# Mutating a minibinder against an archaeal ferredoxin

The target is a ferredoxin from a Candidatus Woesearchaeota archaeon, possibly one domain of the protein: MKQYKIVFDRKACIGAYSCAAVAEDIWNFDNKENKVDIKLAGMKGDKEKQEVIIDESMLQKALDSAEVCPVQVIKIIDLETGEEVKRS

The starting binder has 72 residues: DKYKRKRKKFIKIFKYIAKQNGKGGKIARKILKFLKQNPNIDDEIFYLMGRRVIRYLARNSGDEKLLKLLLQ

Co-folded model of the target and the binder:
């Protein structure tokens, strides 16, 4: 199955909550820091930057959560091409 | 001022969406719950988030009334 990577610049997250509202199985809201964390198994990273590999079945949900971020700090990378998946 | 006025407008829109069945209503209810739990969220942050979420929900629903509310 084709795989993708969520790349999250947590340092730049402003705590808008919208990504978690759209994709609660991907994002957990941290009330102490007012930022989100990736809560999927296999997540790697820290308080500054996080990433996780997802399969194609999660792609649209991940893209939707990236769309609703007001500061655009969530990227989805196509692991076959190495290119960012864009939606316009 | 304008962010406070936009906050009131967006809350009314989220309340309208929250009465709907399905994914859009569920997302709106989560946003309203988050605001109740975090009443001191920066008005500008809420404005920037709200316009993106409402546009996303409008595009995915095709609801003409929601589009009309956005234009006001």
């Amino acid at each position: 199955m084709k795989q993708y990577k969520i790349v999250f610049d947590r340092k730049a997250c402003i705590g808008a909550y919208s990504c978690a509202a759209v994709a609660e199985d991907i994002w957990n809201f941290d009330n102490k820091e007012n930022k989100v964390d990736i809560k999927l198994a296999g997540m790697k990273g820290d308080k500054e930057k996080q990433e996780v590999i997802i399969d194609e079945s999660m792609l649209q949900k991940a893209l939707d959560s990236a769309e609703v971020c007001p500061v655009q700090v969530i990227k989805i990378i196509d692991l076959e091409t190495g290119e960012e998946v864009k939606r316009s | 001022d304008k962010y406070k006025r936009k906050r009131k407008k967006f809350i009314k829109i989220f309340k309208y969406i929250a009465k709907q069945n399905g994914k859009g209503g569920k997302i709106a209810r989560k946003i309203l719950k988050f605001l109740k739990q975090n009443p001191n969220i920066d008005d500008e942050i809420f404005y920037l988030m709200g316009r993106r979420v409402i546009r996303y929900l409008a595009r995915n629903s095709g609801d003409e009334k929601l589009l009309k509310l956005l234009l006001q």

The site on the target combines a loop carrying I14, A16 and Y17, a helical stretch with S18, A21 and V22, and F29 on a strand. Target V68 and P70 add nonpolar surface, while E24, D64 and E67 supply negative charge.

The binder meets this site with two helices. Helix 2 presents I27, K30, I31 and F34, and helix 3 presents I45, M49, R52, V53, Y56 and R59. All structures and binding changes here are computed predictions, not laboratory measurements. Every mutation is in the binder, and each variant is compared with the working design, meaning the best one so far.

## 1. I27L, F34Q, L48E

This variant is a much poorer predicted binder. L27 still lies against target A21 and V22, Q34 still meets target Y17 and F29, and position 48 only grazes target P70 either way. However, binder I31, I45 and R52 each lose some packing. A flexible amide may be a poor substitute for a ring beside two aromatics, though any of the three mutations could contribute.

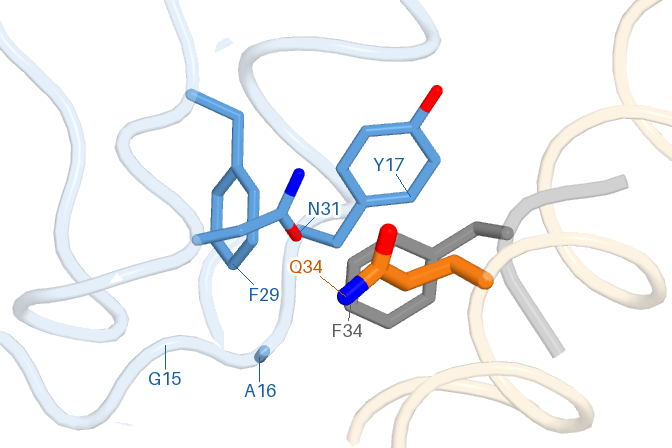
F34Q beside target Y17 and F29, with the old side chain in gray, the new one in orange and target residues in blue. In every panel, a dashed line is a polar contact in that particular model; the text counts only contacts that most of the models share.

## 2. K30T, I45L, Y56R

Predicted binding is sharply reduced. In the working design, K30 forms a salt bridge with target E24, I45 rests on target I14 and A16, and Y56 hydrogen-bonds to target D64. The variant cannot be placed reliably on the target, so there are no new contacts to interpret.

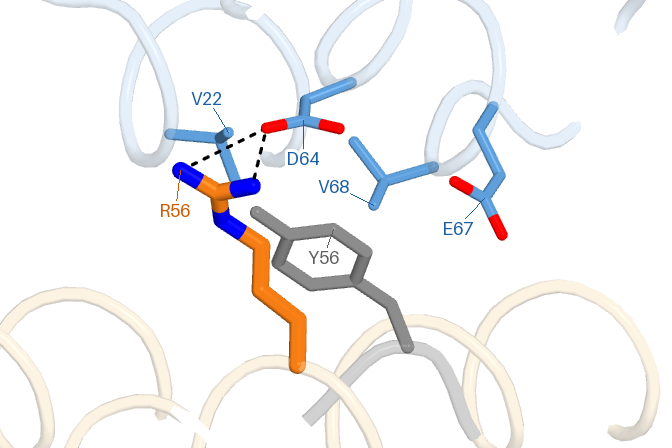
Y56R with target V22, D64, E67 and V68.

## 3. I41F, L57I

The pair gives a better predicted binder. I41, in a binder loop, had no stable contact, whereas the larger F41 reaches target A16. Binder L48 also settles against target P70. Position 57 makes no lasting contact with either side chain, so extra nonpolar coverage by F41 is the likelier explanation, although it is not tested alone. Both mutations enter the working design.

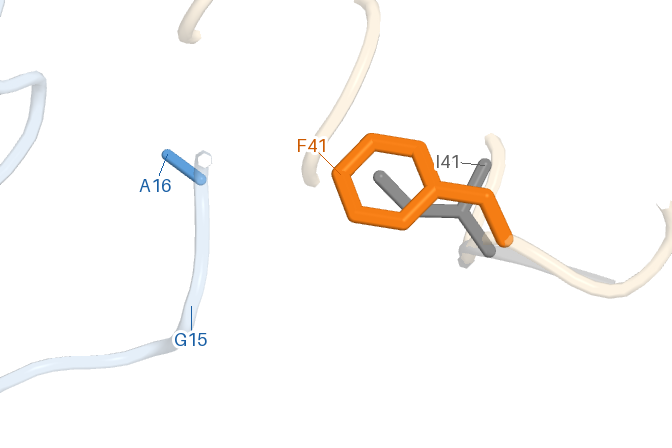
I41F next to target G15 and A16.

## 4. K30P, I45V, R59Q

The modelled interaction gets weaker. Salt bridges disappear between K30 and target E24 and between R59 and target E67, while V45 keeps the contacts with target I14 and A16. Proline also tends to disrupt helices, which may be why nearby I27 loses target A21. Lost charge pairing and a strained helix 2 are both plausible causes.

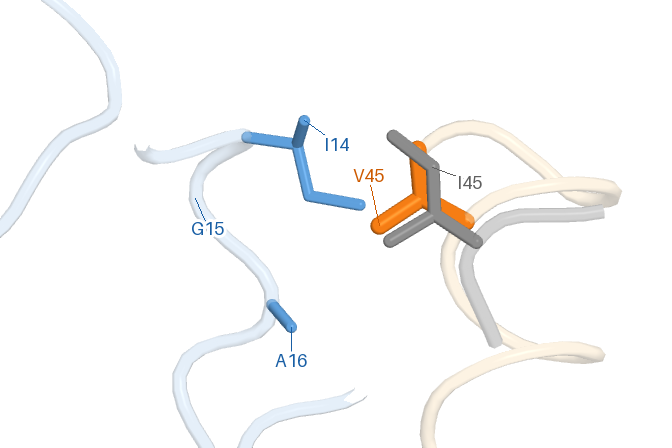
I45V against target I14, G15 and A16.

## 5. F34I, I45V

These mutations are expected to reduce affinity greatly. I34 still touches target Y17 and F29, and V45 still touches target I14 and A16. Only the contact between binder L48 and target P70 goes, which hardly explains so large a drop. Both new side chains are smaller and may fit the same neighbours less snugly.

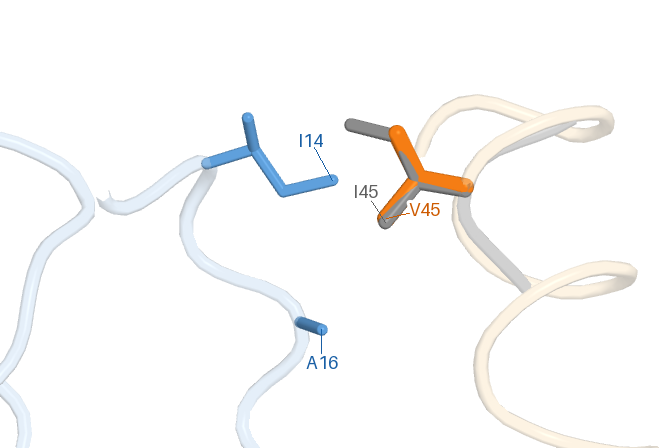
I45V with target I14 and A16.

## 6. K23Y, I27A, F34W

The result is a poorer predicted binder. In the working design, K23 on helix 2 pairs with target D64, a salt bridge that tyrosine cannot make. A27 is too short to do more than brush target A21 and V22. W34 retains target Y17 and F29, so the visible losses are at the other two positions, though that does not clear the tryptophan.

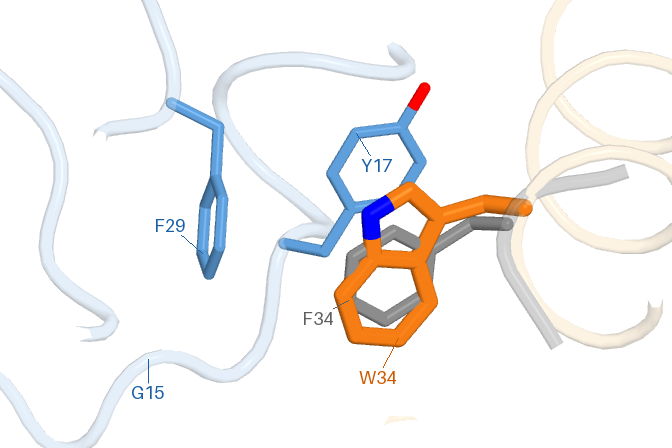
F34W near target G15, Y17 and F29.

## 7. F34Y, F41W, M49N

Predicted binding falls steeply. Y34 keeps its aromatic partners, but W41 gives up target A16 and only skims target G15 and Y17. N49 keeps methionine's contacts with target A16 and S18, adding a hydrogen bond to S18 and a contact with P70. Meanwhile, binder I31 and I45 lose some packing. One hydrogen bond may not repay the cost of taking an amide out of water into a largely nonpolar patch.

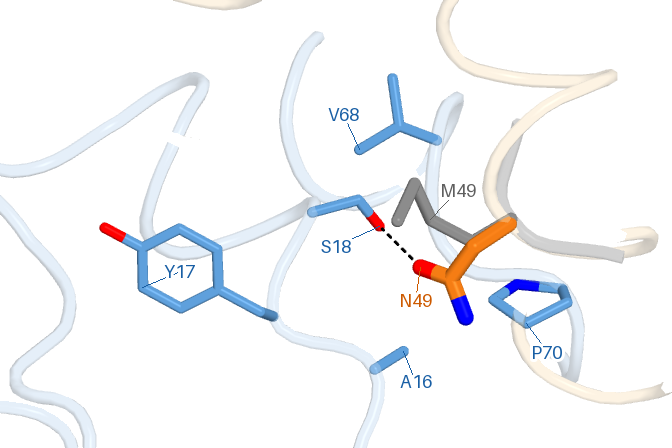
M49N among target A16, S18, V68 and P70.

## 8. I27Y, F34P, I45V

This variant is expected to be a far weaker binder. Y27 loses target A21 and P34 loses target F29, while V45 keeps its partners. Other contacts shift too: binder F41 moves from target A16 to Y17, binder K23 leaves target D64, and binder K26 picks up target E24. That pattern suggests helix 2 sits differently, perhaps because of the proline or the bulky tyrosine.

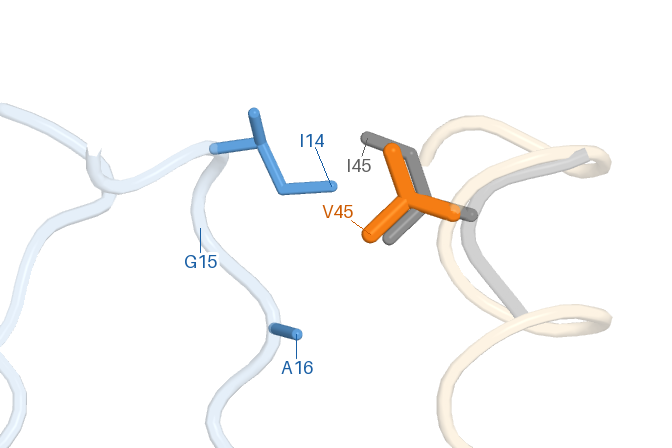
I45V beside the target loop residues I14, G15 and A16.

## 9. I31M, R52S, Y56R

The modelled interaction becomes much weaker. R52 had hydrogen-bonded to target Q72 and the backbone of E67 while lying across V68 and P70, and serine is too short to replace it. M31 keeps target Y17 and A21. R56 gains salt bridges to target D64 and E67 but also approaches the positive target R87, and binder V53 loses target V68. New salt bridges evidently do not guarantee a net gain.

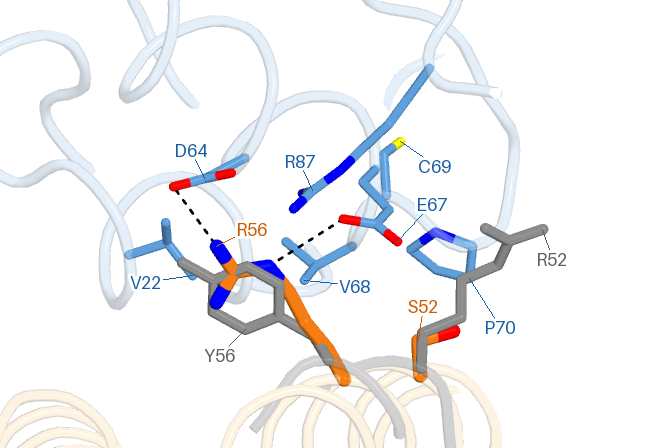
Y56R and R52S with target D64, E67, V68, P70 and R87.

## 10. I31N, R59N

Expected affinity drops a long way. The mutations remove an isoleucine that sat against target Y17 and A21 and an arginine that paired with target E67. No dependable binding pose emerges, so the loss of nonpolar packing and charge attraction is only an inference from the old contacts.

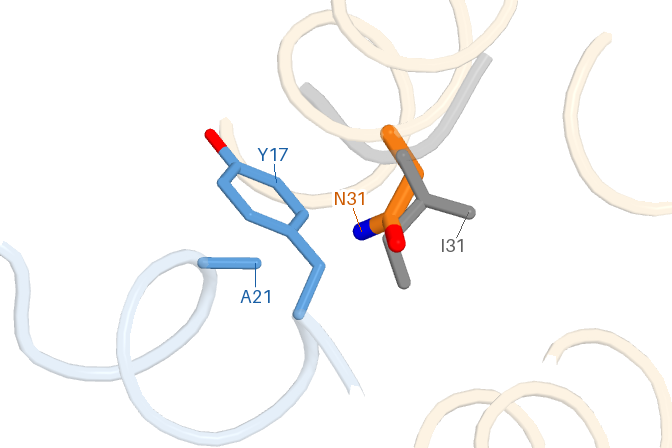
I31N beside target Y17 and A21.

## 11. I27G, F34L, R52M

This combination is a much poorer predicted binder. G27 has no side chain to cover target A21 and V22, and glycine can loosen a helix. L34 still meets target Y17 and F29. M52 preserves arginine's packing on target V68 and P70 but not its hydrogen bonds. Binder K23 also loses target D64, so the damage may be spread over both helices.

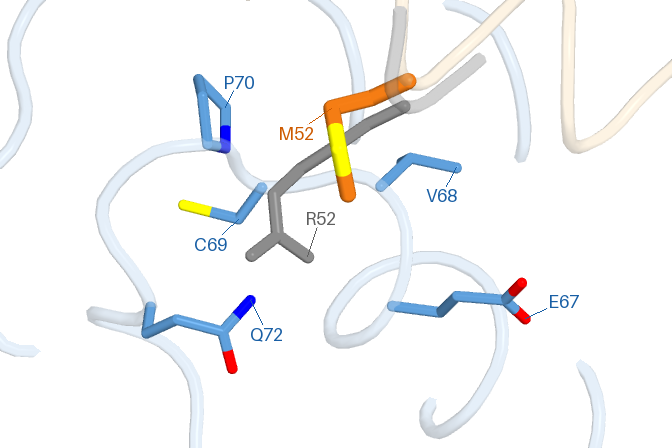
R52M near target E67, V68, P70 and Q72.

## 12. F41Y, M49V

Predicted binding is greatly reduced. Y41 stays on target A16 and adds a hydrogen bond to its backbone. V49 trades target S18 for P70, while binder I45 loses target A16 and binder K23 loses its salt bridge. As in variant 7, shortening M49 coincides with poorer packing by I45, suggesting that methionine's reach matters. Both variants also change F41, however, so the two positions cannot be separated.

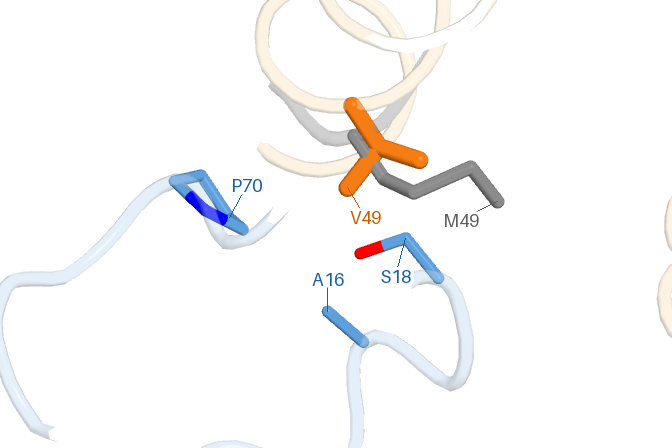
M49V with target A16, S18 and P70.

## 13. K23L, F34M

The variant is expected to be a weaker binder. L23 has no stable contact to replace the salt bridge with target D64, and M34 touches target Y17 but no longer F29. Either loss could account for the outcome, and a new contact between binder V53 and target S18 does not make up for them.

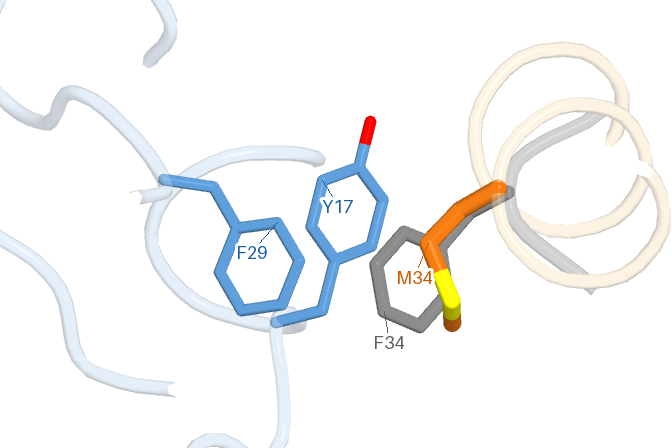
F34M beside target Y17 and F29.

## 14. I11T, Y56F

Predicted binding is essentially unchanged. Position 11, on helix 1, has no stable target contact before or after. F56 loses the hydrogen bond to target D64 but still lies against D64, E67 and V68, which suggests that the tyrosine hydroxyl is dispensable. Neither mutation is kept.

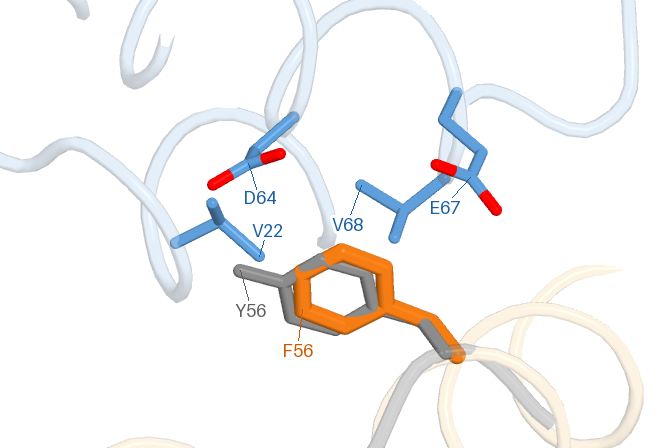
Y56F among target V22, D64, E67 and V68.

## 15. I31Y, F34M

The modelled interaction weakens greatly. Y31 keeps target Y17 and A21 and gains a hydrogen bond to the backbone of target S18, but binder K30 comes off target A21. M34 again misses target F29. The drop exceeds that of variant 13, which shares F34M, hinting that tyrosine is too bulky or too polar for position 31.

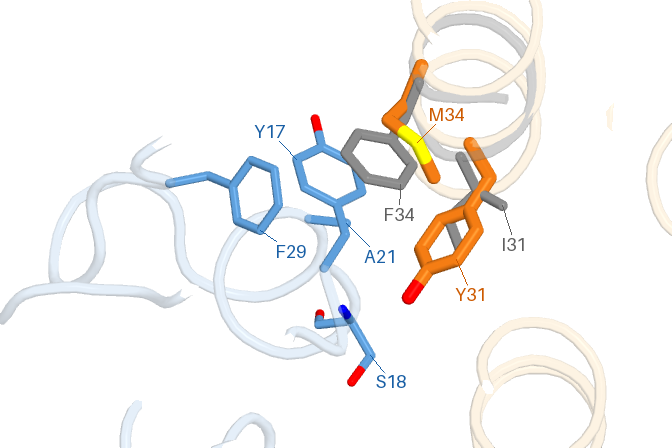
I31Y and F34M with target Y17, S18, A21 and F29.

## 16. K23R, Y56L, N60K

Predicted binding is improved. R23 maintains the salt bridge to target D64, and K60 adds another where asparagine had no stable contact. L56 gives up the hydrogen bond and the contact with target E67, but keeps target D64 and V68 and reaches V22. Binder K30, M49 and V53 gain packing as well. Better charge pairing and a closer nonpolar fit may both contribute, and all three mutations join the working design.

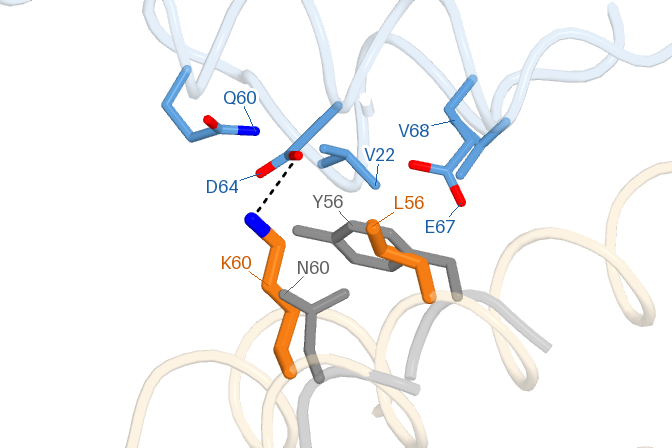
Y56L and N60K near target V22, Q60, D64, E67 and V68.

## 17. I27T, F41T, R59Y

These changes are expected to reduce affinity. T27 still covers target A21 and V22 and adds a hydrogen bond to the A21 backbone. However, T41 no longer reaches target A16, and Y59 loses the salt bridge to target E67. Binder R52 takes up that charge, but L48 and L56 lose some packing. The lost contacts appear to outweigh the new polar ones.

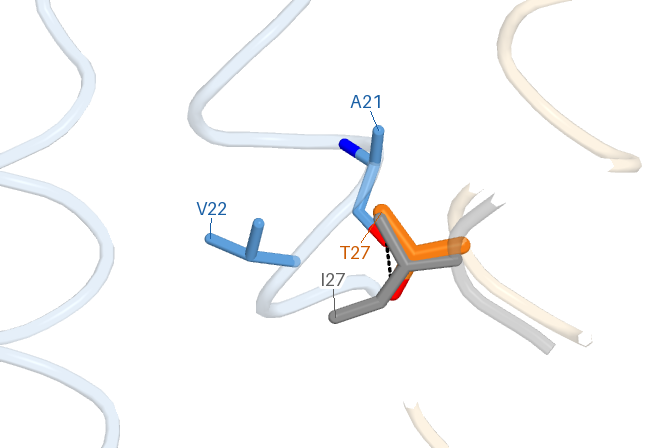
I27T against target A21 and V22.

## 18. F34H, Q37N

The modelled interaction stays about as strong. H34 meets target Y17 and F29 as phenylalanine did, and position 37 has no lasting contact either way. Binder V53 loses target S18 with little apparent cost. Histidine is more polar than phenylalanine, so a flat ring may matter more here than hydrophobicity alone. The working design stays as it is.

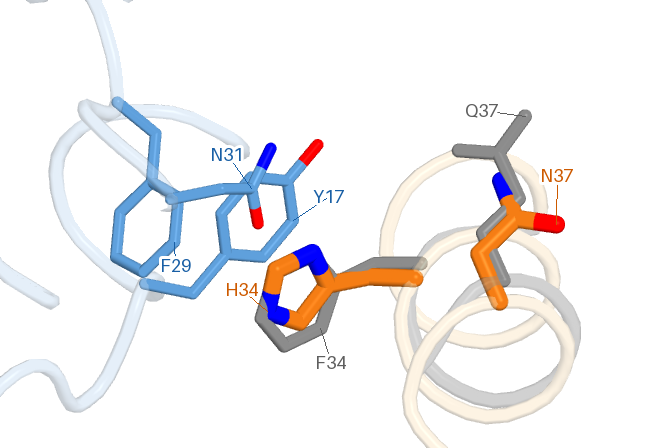
F34H and Q37N with target Y17, F29 and N31.

## The final design and what the target wants

The best design is variant 16, which carries K23R, I41F, Y56L, L57I and N60K. It is a much better predicted binder than the start, and its interface is modelled with confidence.

Its sequence is: DKYKRKRKKFIKIFKYIAKQNGRGGKIARKILKFLKQNPNFDDEIFYLMGRRVIRLIARKSGDEKLLKLLLQ

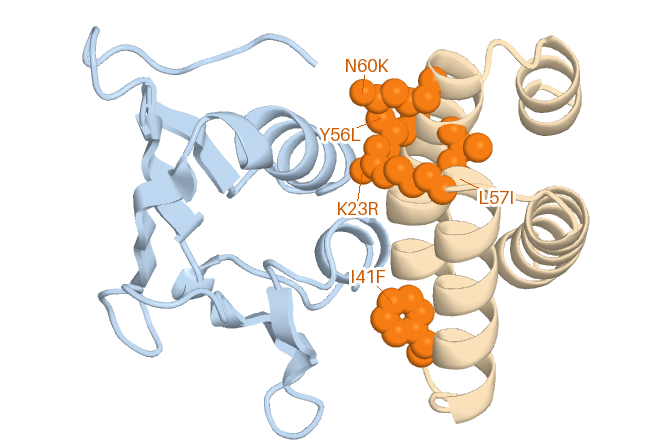
The final complex, with the target in pale blue, the binder in pale orange and side chains that differ from the start as orange spheres.

The predictions favor a broad nonpolar face. On helix 2, that means isoleucines at 27 and 31 over target Y17, A21 and V22, plus a compact ring at 34, phenylalanine or histidine, against target Y17 and F29. Binder F41, I45 and M49 cover the region around target A16, while L48, V53 and L56 extend the face across target P70 and V68. Position 56 appears to need packing more than a hydrogen bond.

Around that face, they favor long, positive side chains: R23 and K60 for target D64, K30 for target E24, and R59 for target E67. Binder R52 both packs and hydrogen-bonds to the target backbone.

They disfavor variants that put proline or glycine in helix 2, shorten the side chains at 27, 45, 49 or 52, drop the salt bridges, place arginine at 56, or trade nonpolar fit for an extra hydrogen bond. Because every variant changes several residues, these preferences are inferred from combinations and are less certain for any single position.